# Substitutions in a minibinder against a mycobacterial anti-sigma regulatory factor

The site on this anti-sigma regulatory factor from Mycobacteriaceae posed a problem of mixed chemistry. Its helices exposed alanines and leucines among glutamates, an aspartate and arginines, so a binder had to cover nonpolar surface without burying charges unpaired.

Target sequence: MVSYLDDSARFSRMRVAADALSATQIRVEFGSWLQRHFTLSAERFSDLLLAVNEALANAAEFAYTGTPQGGTMDVNAAYDFDSDTLAVTVNDHGRWRVPEPPPVGTSPYSIRGRGIPLMRALADDATIDATPHGTHVTLTWTHLMQSSRSTA

Starting 70-residue minibinder: SEAELDDFLQRFGAALAEIGAAADRGETVEVELRPTPGSPIVTFRVAPDDLGAWSDLTEYKREVRRELRQ

Folding the sequences together gives this model.
């Protein structure tokens, strides 16, 4: 019996309920997957986990606002060893509705919907593609494991 | 100092792991963090369904990183 998985670094959770407890479970599983398959600096590990959490939180909180039966989300991560690049996608099938924001500046609820700046701060690239059939968040880290390999 | 930052980031990662383990059990957890051993403790109480607490942790990490890199 011979088995090794050096080239199959994929994480996938499909049709998961878009709610806070499911987002929490995926974050736990994603963190475990990272630790099993990668040797990451402590900072890179936390950046990945925090950025993915912001994407999951957006799907759980905003994709199905006003839909009583809720909806689902898909989470996928794929590592490309040739480019040392990890791409994580979080897709929903709802419709992020921009709430009618009050024009007045101080609201606790307006502070919570701002995960996009956090994702952009934590990932090397963050792309959000909102369509009538769902929102697709893609987070990318290049040079995932090879930040400094110089030998003098 | 990079040594202080590296030490903090390892403790921060351990705190995230503790939060994850508690969440897997459906339990609220308190974790204590400080930038350096001489700094005041900051406590985070994280319930399994509290998505906002993770944004708070994110902002805290960024603030400490900025502080320890001078």
């Amino acid at each position: 019996m011979v088995s090794y998985l050096d080239d199959s670094a994929r994480f996938s959770r499909m049709r998961v309920a878009a709610d806070a407890l499911s987002a929490t479970q995926i974050r736990v599983e994603f963190g475990s997957w990272l630790q099993r398959h990668f040797t990451l600096s402590a900072e890179r590990f936390s950046d990945l986990l925090l950025a993915v959490n912001e994407a999951l939180a957006n799907a759980a909180e905003f994709a199905y606002t006003g839909t009583p039966q809720g909806g689902t989300m898909d989470v996928n991560a794929a590592y490309d060893f040739d480019s040392d690049t990890l791409a994580v996608t979080v897709n929903d099938h709802g419709r992020w509705r921009v709430p009618e924001p009050p024009p007045v500046g101080t609201s606790p609820y307006s502070i919570r919907g701002r995960g996009i700046p956090l994702m952009r701060a934590l990932a090397d690239d963050a792309t959000i593609d909102a369509t009538p059939h769902g929102t697709h968040v893609t987070l990318t880290w290049t040079h995932l494991m090879q930040s400094s390999r110089s030998t003098a | 100092s990079e040594a202080e930052l590296d030490d903090f980031l390892q403790r921060f990662g351990a705190a995230l792991a503790e939060i994850g383990a508690a969440a897997d059990r459906g339990e609220t957890v308190e974790v204590e963090l400080r930038p350096t051993p001489g700094s005041p403790i900051v406590t985070f109480r994280v319930a399994p369904d509290d998505l906002g607490a993770w944004s708070d942790l994110t902002e805290y990490k960024r603030e400490v990183r900025r502080e320890l890199r001078q």

Effects were judged by comparing predicted interfaces, so structures and outcomes alike were computed rather than measured. Each trial modified the best binder so far, called the working design, and was compared with it. Residues belong to the binder unless marked as the target's.

Trial 1. The first substitution was Leu51Phe, which left predicted binding about the same. Leu51, in helix 2, lay against target Ala20, Ala57 and Glu61. The larger ring also reached target Ala23 and Ala60, but the wider coverage brought no evident benefit, and leucine was retained.

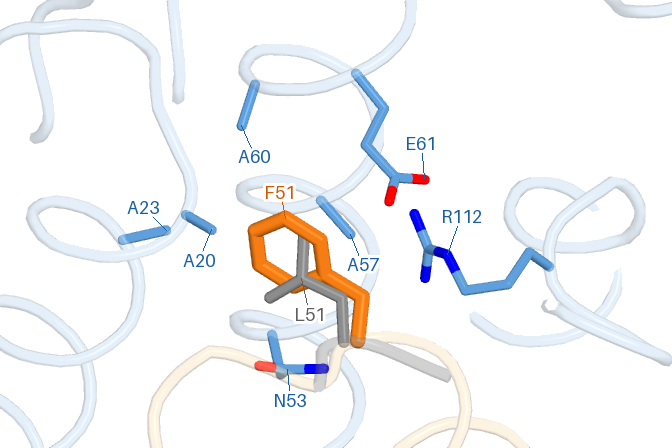
Leu51Phe, with the old side chain in gray, the new one in orange, and target residues including Ala20, Ala23, Ala57 and Ala60 in blue. Throughout, dashed lines are the polar contacts of just the one model drawn; a bond that most other predictions lack is treated as absent in the text.

Trial 2. With Leu16Ile/Trp54Asp in place, the binder was predicted to fall far short of the working design. Leu16 in helix 1 had touched target Ser46 and Leu49, while Trp54 in helix 2 had rested on target Arg27, Leu50 and Asn53. The variant could not be placed reliably. Exchanging a broad indole for a small carboxylate plausibly removed important packing, although the two substitutions were not separated.

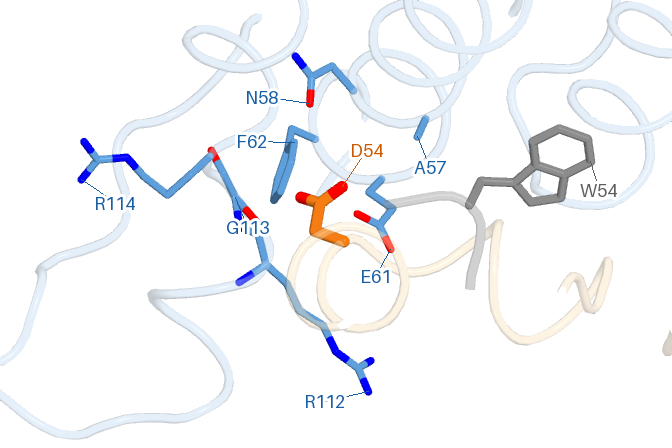
Trp54Asp, with the variant laid onto the earlier pose, near target Glu61, Phe62, Arg112 and Arg114.

Trial 3. Introducing Leu51Met/Ser55Gly lowered predicted binding and left the binding mode uncertain. Leu51 had covered the target's alanine patch, and Ser55 in helix 2 had hydrogen-bonded to target Glu54. Methionine is more flexible than leucine, while glycine lacks the hydroxyl and tends to loosen helices, so either could have contributed.

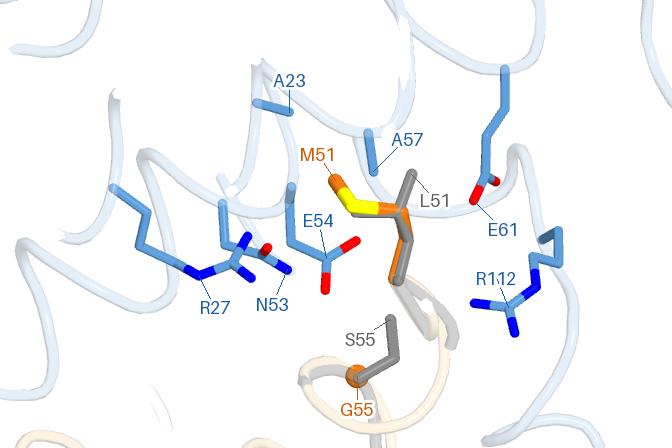
Leu51Met/Ser55Gly beside target Ala23, Glu54, Ala57 and Glu61.

Trial 4. The pair Asp49Phe/Trp54Lys severely weakened computed binding. Asp49, in the loop before helix 2, had contacted target Leu21, and Trp54 had covered target Arg27, Leu50 and Asn53. No dependable structure emerged. Lysine presumably replaced the flat ring poorly and brought like charges together, though the loop substitution may have shared the blame.

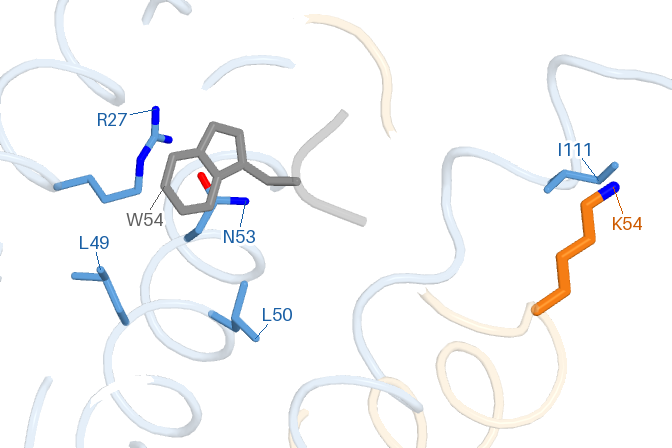
Trp54Lys, with the variant superimposed on the earlier pose, near target Arg27, Leu50 and Asn53.

Trial 5. Carrying Leu9Thr/Lys61Ala, the binder was expected to bind far less well than the working design, and its position became uncertain. Leu9 in helix 1 had leaned on target Glu43. Lys61 in helix 2 had formed a salt bridge with target Asp47 and hydrogen bonds to the target's Ser46 and Glu43 backbone. Alanine can make none of these side-chain bonds, a likely cost that could not be separated from that of losing the leucine.

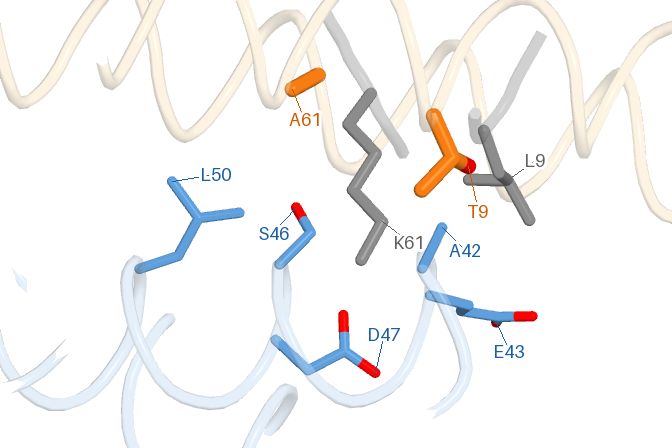
Leu9Thr/Lys61Ala opposite target Glu43, Ser46 and Asp47.

Trial 6. Introducing Ser55Lys raised predicted binding. The serine's hydrogen bond to target Glu54 gave way to a salt bridge, and the longer chain lay along target Glu54 and Leu118. Charge pairing and added nonpolar contact apparently helped in this background, and the variant became the working design.

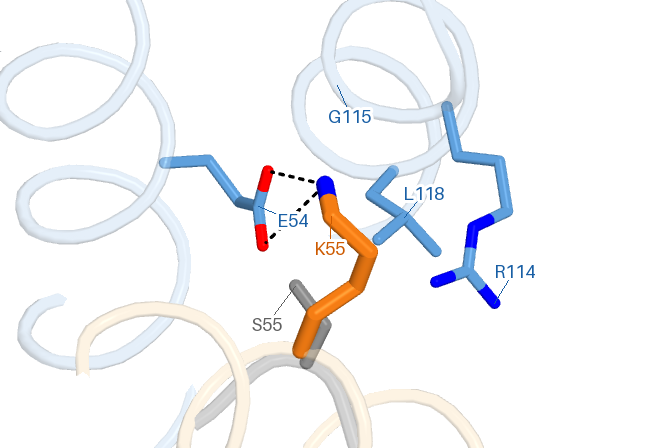
Ser55Lys with target Glu54, Arg114 and Leu118.

Trial 7. Leu51Phe was examined again, now alongside Lys55, and reduced modelled binding. Leucine had touched target Ala20, Ala23 and Ala57, and phenylalanine added target Ala60 and Glu61. These contacts did not explain the decline, and the substitution was not kept.

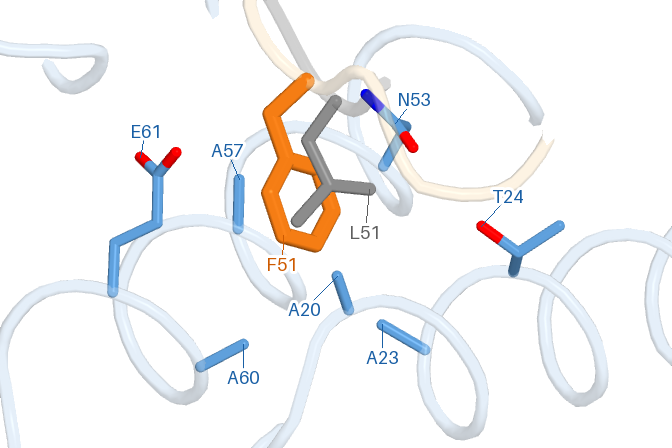
Leu51Phe among target Ala20, Ala23, Ala57, Ala60 and Glu61.

Trial 8. With Gly20Asp in place, predicted binding dropped far below that of the working design. Gly20 in helix 1 had only grazed target Val28. The substitution put a charged side chain where there had been none, but the modelled complex was too uncertain to reveal a cause.

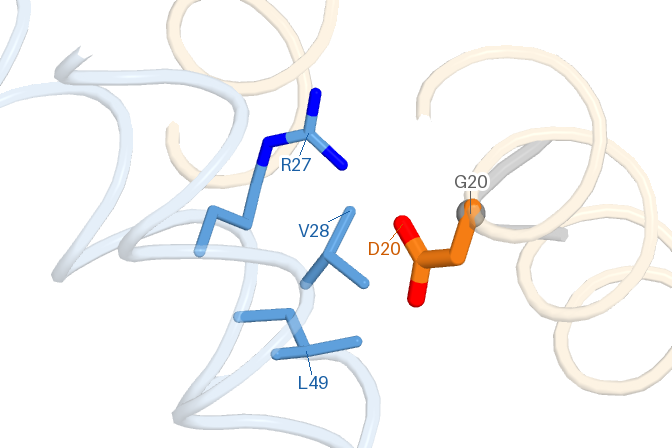
Gly20Asp, with the variant laid onto the earlier pose, near target Arg27, Val28 and Leu49.

Trial 9. Introducing Asp24Thr/Lys55Asn lowered computed affinity. In helix 1, Asp24 had brushed target Gln25 and Val28, whereas threonine settled against that valine. Asn55 kept only faint contact with target Glu54 and Leu118. Losing the lysine's salt bridge and packing may have outweighed anything threonine added.

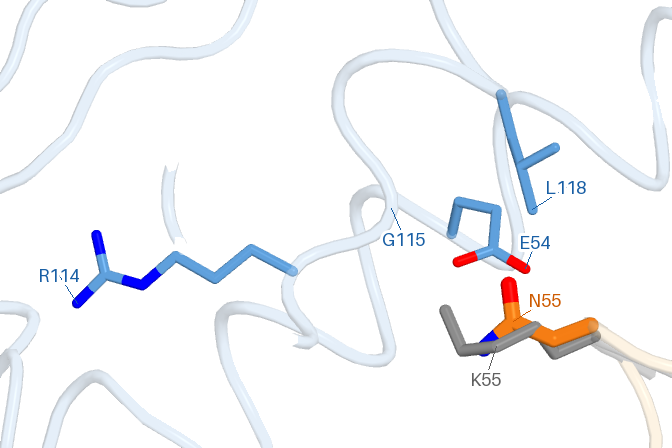
Lys55Asn beside target Glu54, Arg114 and Leu118.

Trial 10. The combination Gly20Asp/Leu51Phe greatly strengthened predicted binding. Asp20 formed a salt bridge with target Arg27 and rested on target Val28, which glycine had scarcely reached. Phe51 again extended the leucine's coverage to target Ala60 and Glu61. Each substitution alone had been unfavorable in the same background, so the gain required both, perhaps because together they steadied an arrangement that neither could hold separately. Both were carried forward.

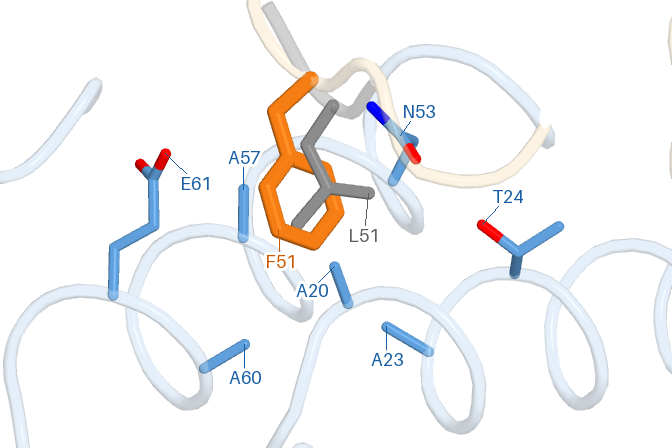
Leu51Phe facing target Ala20, Ala23, Ala57, Ala60 and Glu61.

Trial 11. With Lys55Ser in place, the binder was predicted to outbind the working design. Serine restored the hydrogen bond to target Glu54, giving up the salt bridge and the contact with target Leu118. Elsewhere, Asp56 gained a salt bridge with target Arg114, and Lys61 lost its bond to the backbone of target Glu43. This reversal of trial 6 suggested that the preference at position 55 depended on the surrounding interface. Serine was kept.

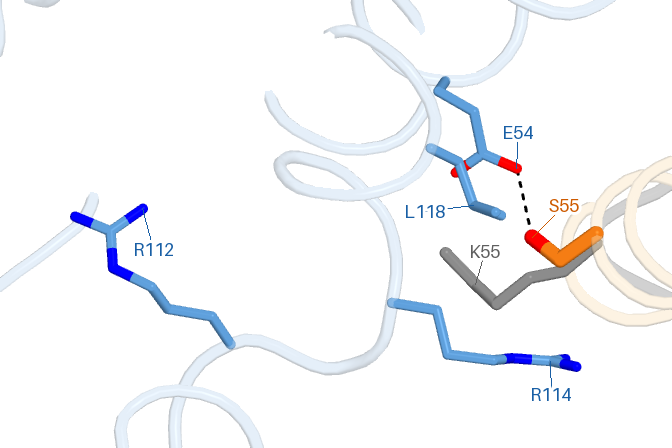
Lys55Ser with target Glu54, Arg112, Arg114 and Leu118.

Trial 12. Introducing Asp6Asn left predicted binding essentially intact. Neither side chain at this helix 1 position made persistent contact with the target, so the charge probably mattered little. The working design was unchanged.

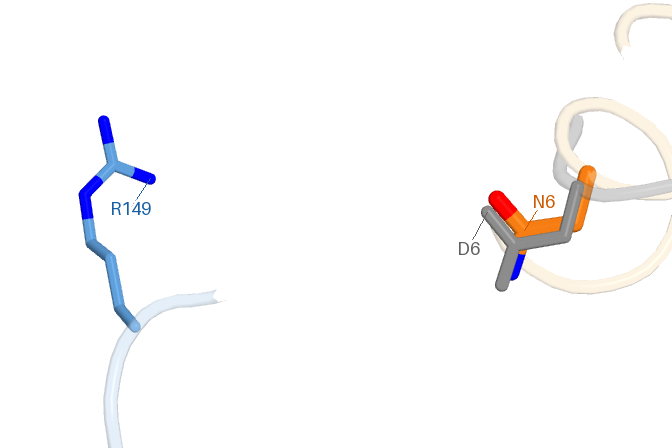
Asp6Asn and target Arg149.

Trial 13. The pair Leu5Trp/Gly52Glu made no clear difference to modelled binding. Leu5 in helix 1 had lacked a steady partner, whereas tryptophan touched and hydrogen-bonded to target Glu43. In helix 2, Glu52 turned a glancing contact with target Arg114 into a salt bridge. Lys61 regained its bond to the target backbone, but packing was lost between Leu16 and target Leu50 and between Arg65 and target Glu43. Gains and losses may have cancelled, and neither substitution was adopted.

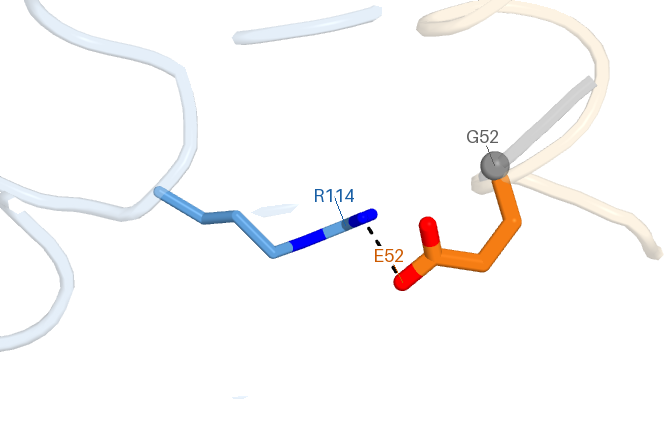
Gly52Glu beside target Arg114.

Trial 14. With Asp49Ser, the binder was expected to underperform the working design by a wide margin. Asp49 had only skimmed target Ala20, Leu21 and Thr24. Serine made no lasting contact, and the binder shifted on the target. Such light contacts did not account for so large a loss.

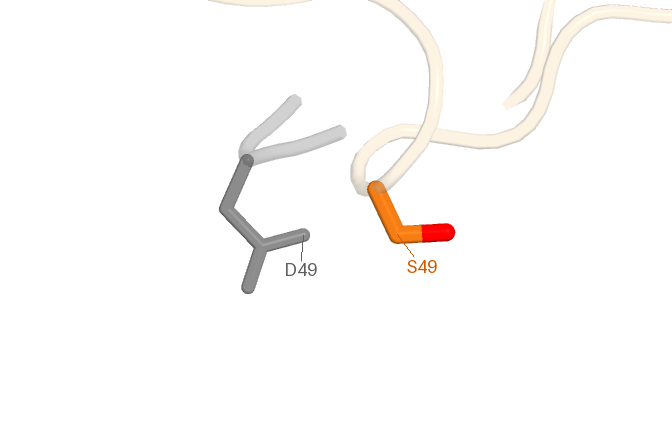
Asp49Ser, with the old binder laid onto the new pose and no target residue close enough to draw.

Trial 15. Introducing Pro48Asn/Phe51Gln sharply lowered predicted binding, leaving no well-defined complex. The backbone of loop residue Pro48 had hydrogen-bonded to target Thr24, and Phe51 had covered the target's alanine patch. A polar amide probably suited those methyl groups poorly, and removing proline may also have loosened the loop.

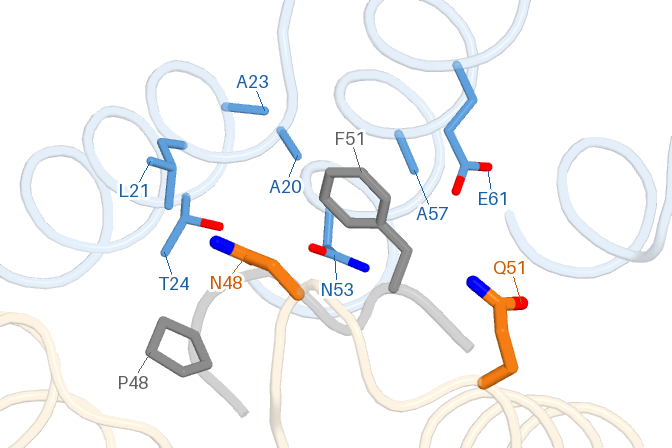
Pro48Asn/Phe51Gln, with the variant overlaid on the earlier pose, near target Ala20, Ala23, Thr24 and Ala57.

Trial 16. The pair Asp20Tyr/Thr58Ile greatly impaired computed binding, and the new contacts could not be assigned. Tyrosine removed the charge that had paired Asp20 with target Arg27. Thr58 in helix 2 had nestled among target Leu50, Leu118 and Leu122, where isoleucine would match the chemistry but might be too bulky. Either substitution could have been responsible.

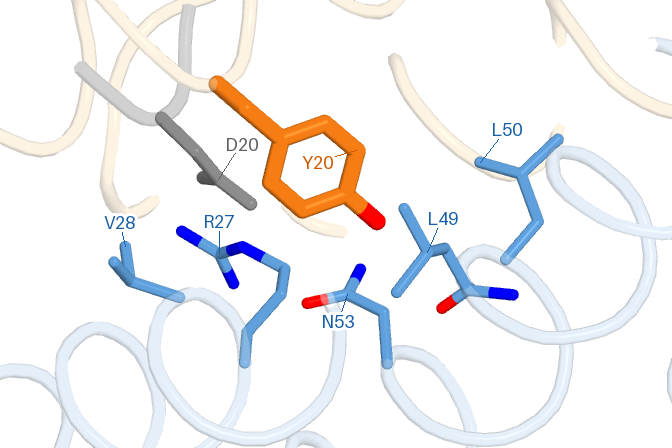
Asp20Tyr near target Arg27, Val28 and Leu49.

Trial 17. With Ser55Tyr in place, predicted affinity fell far below that of the working design, and no reliable placement was found. The small serine had hydrogen-bonded to target Glu54. Because the long but flexible lysine had been accommodated here, the ring's rigid bulk seemed the likelier obstacle than its length.

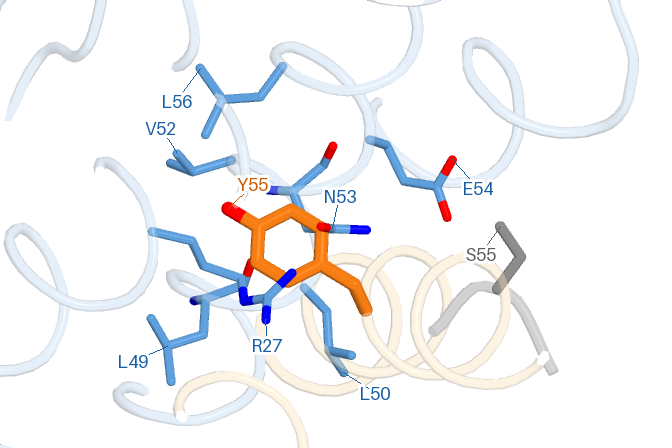
Ser55Tyr, with the variant laid onto the earlier pose, near target Arg27, Leu50, Asn53 and Glu54.

Trial 18. Introducing Gly13Asn/Asp24Leu raised predicted binding. In helix 1, Gly13 had hardly reached target Phe45, whereas asparagine hydrogen-bonded to the target's Ser46 and Ala42 backbone. Leu24 lay against target Thr24, replacing the aspartate's contact with target Val28. Asp20 also gained contact with target Thr24, while Pro48 lost its hydrogen bond there. Lys61 recovered its bond to the backbone of target Glu43, and Arg65 paired with target Asp47. Helix 1 may have become better seated, though neither substitution could be credited alone. Both were kept.

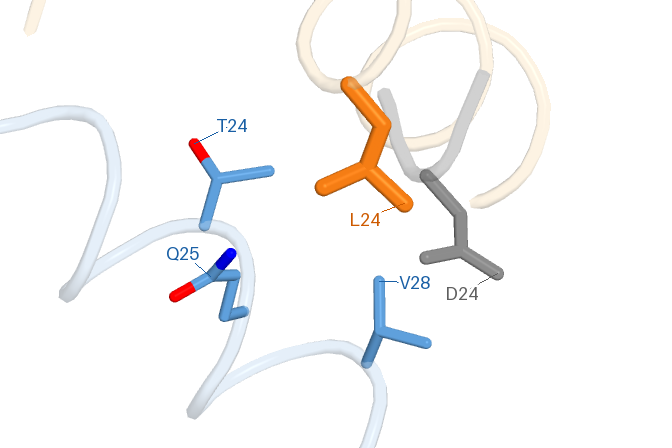
Asp24Leu with target Thr24, Gln25 and Val28.

Trial 19. The substitution Asp49Arg left expected binding about the same. Arginine rested on target Ala20, which aspartate had only brushed. Tolerance of this reversal suggested that negative charge was not required here, at least in this background, and left the earlier serine result unexplained. Aspartate was retained.

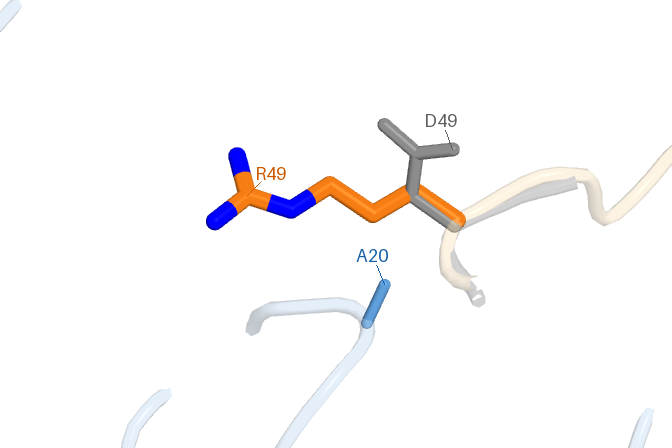
Asp49Arg beside target Ala20.

The best design overall came from trial 18. It differed from the start by Gly13Asn/Gly20Asp/Asp24Leu/Leu51Phe and was predicted to bind far better, with a confidently modelled interface.

Final sequence: SEAELDDFLQRFNAALAEIDAAALRGETVEVELRPTPGSPIVTFRVAPDDFGAWSDLTEYKREVRRELRQ

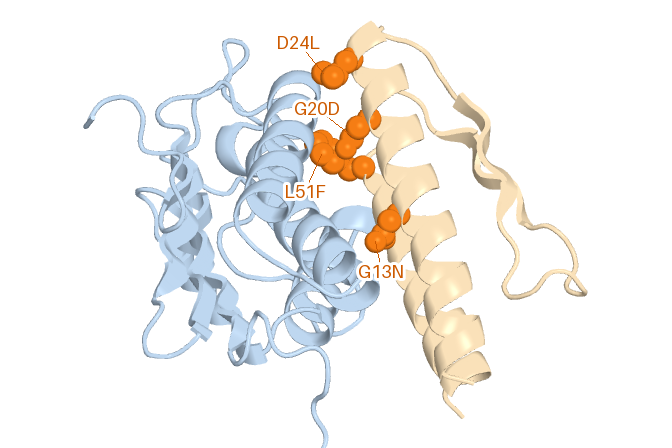
The whole final complex, with the target in pale blue, the binder in pale orange, and side chains that differ from the start as orange spheres.

The predictions favored a binder that covered the target's nonpolar patches and paired the charges around them. On helix 2, this meant a broad aromatic, Trp54, over target Arg27, Leu50 and Asn53, and a compact Thr58 among the target's leucines. Basic Lys61 and Arg65 faced target Glu43 and Asp47, while acidic Asp56 and Glu59 faced target Arg114. Support for these positions came from modelled contacts and, for 54, 58 and 61, from paired substitutions. Phe51 on the target's alanine patch was favored together with Asp20 opposite target Arg27, and with both present a small hydrogen-bonding serine was preferred at 55. On helix 1, the favored design combined nonpolar Leu9, Phe12, Leu16 and Leu24 with a hydrogen-bonding amide at 13.

The predictions disfavored tyrosine at 55, serine at 49, and Asp20 without Phe51. They also disfavored paired substitutions that put a charge at 54 or glutamine at 51, or that removed the charge of Asp20 or Lys61. Extra contacts alone did not ensure better predicted binding, and the preferred side chains at 20, 51 and 55 depended on the rest of the interface.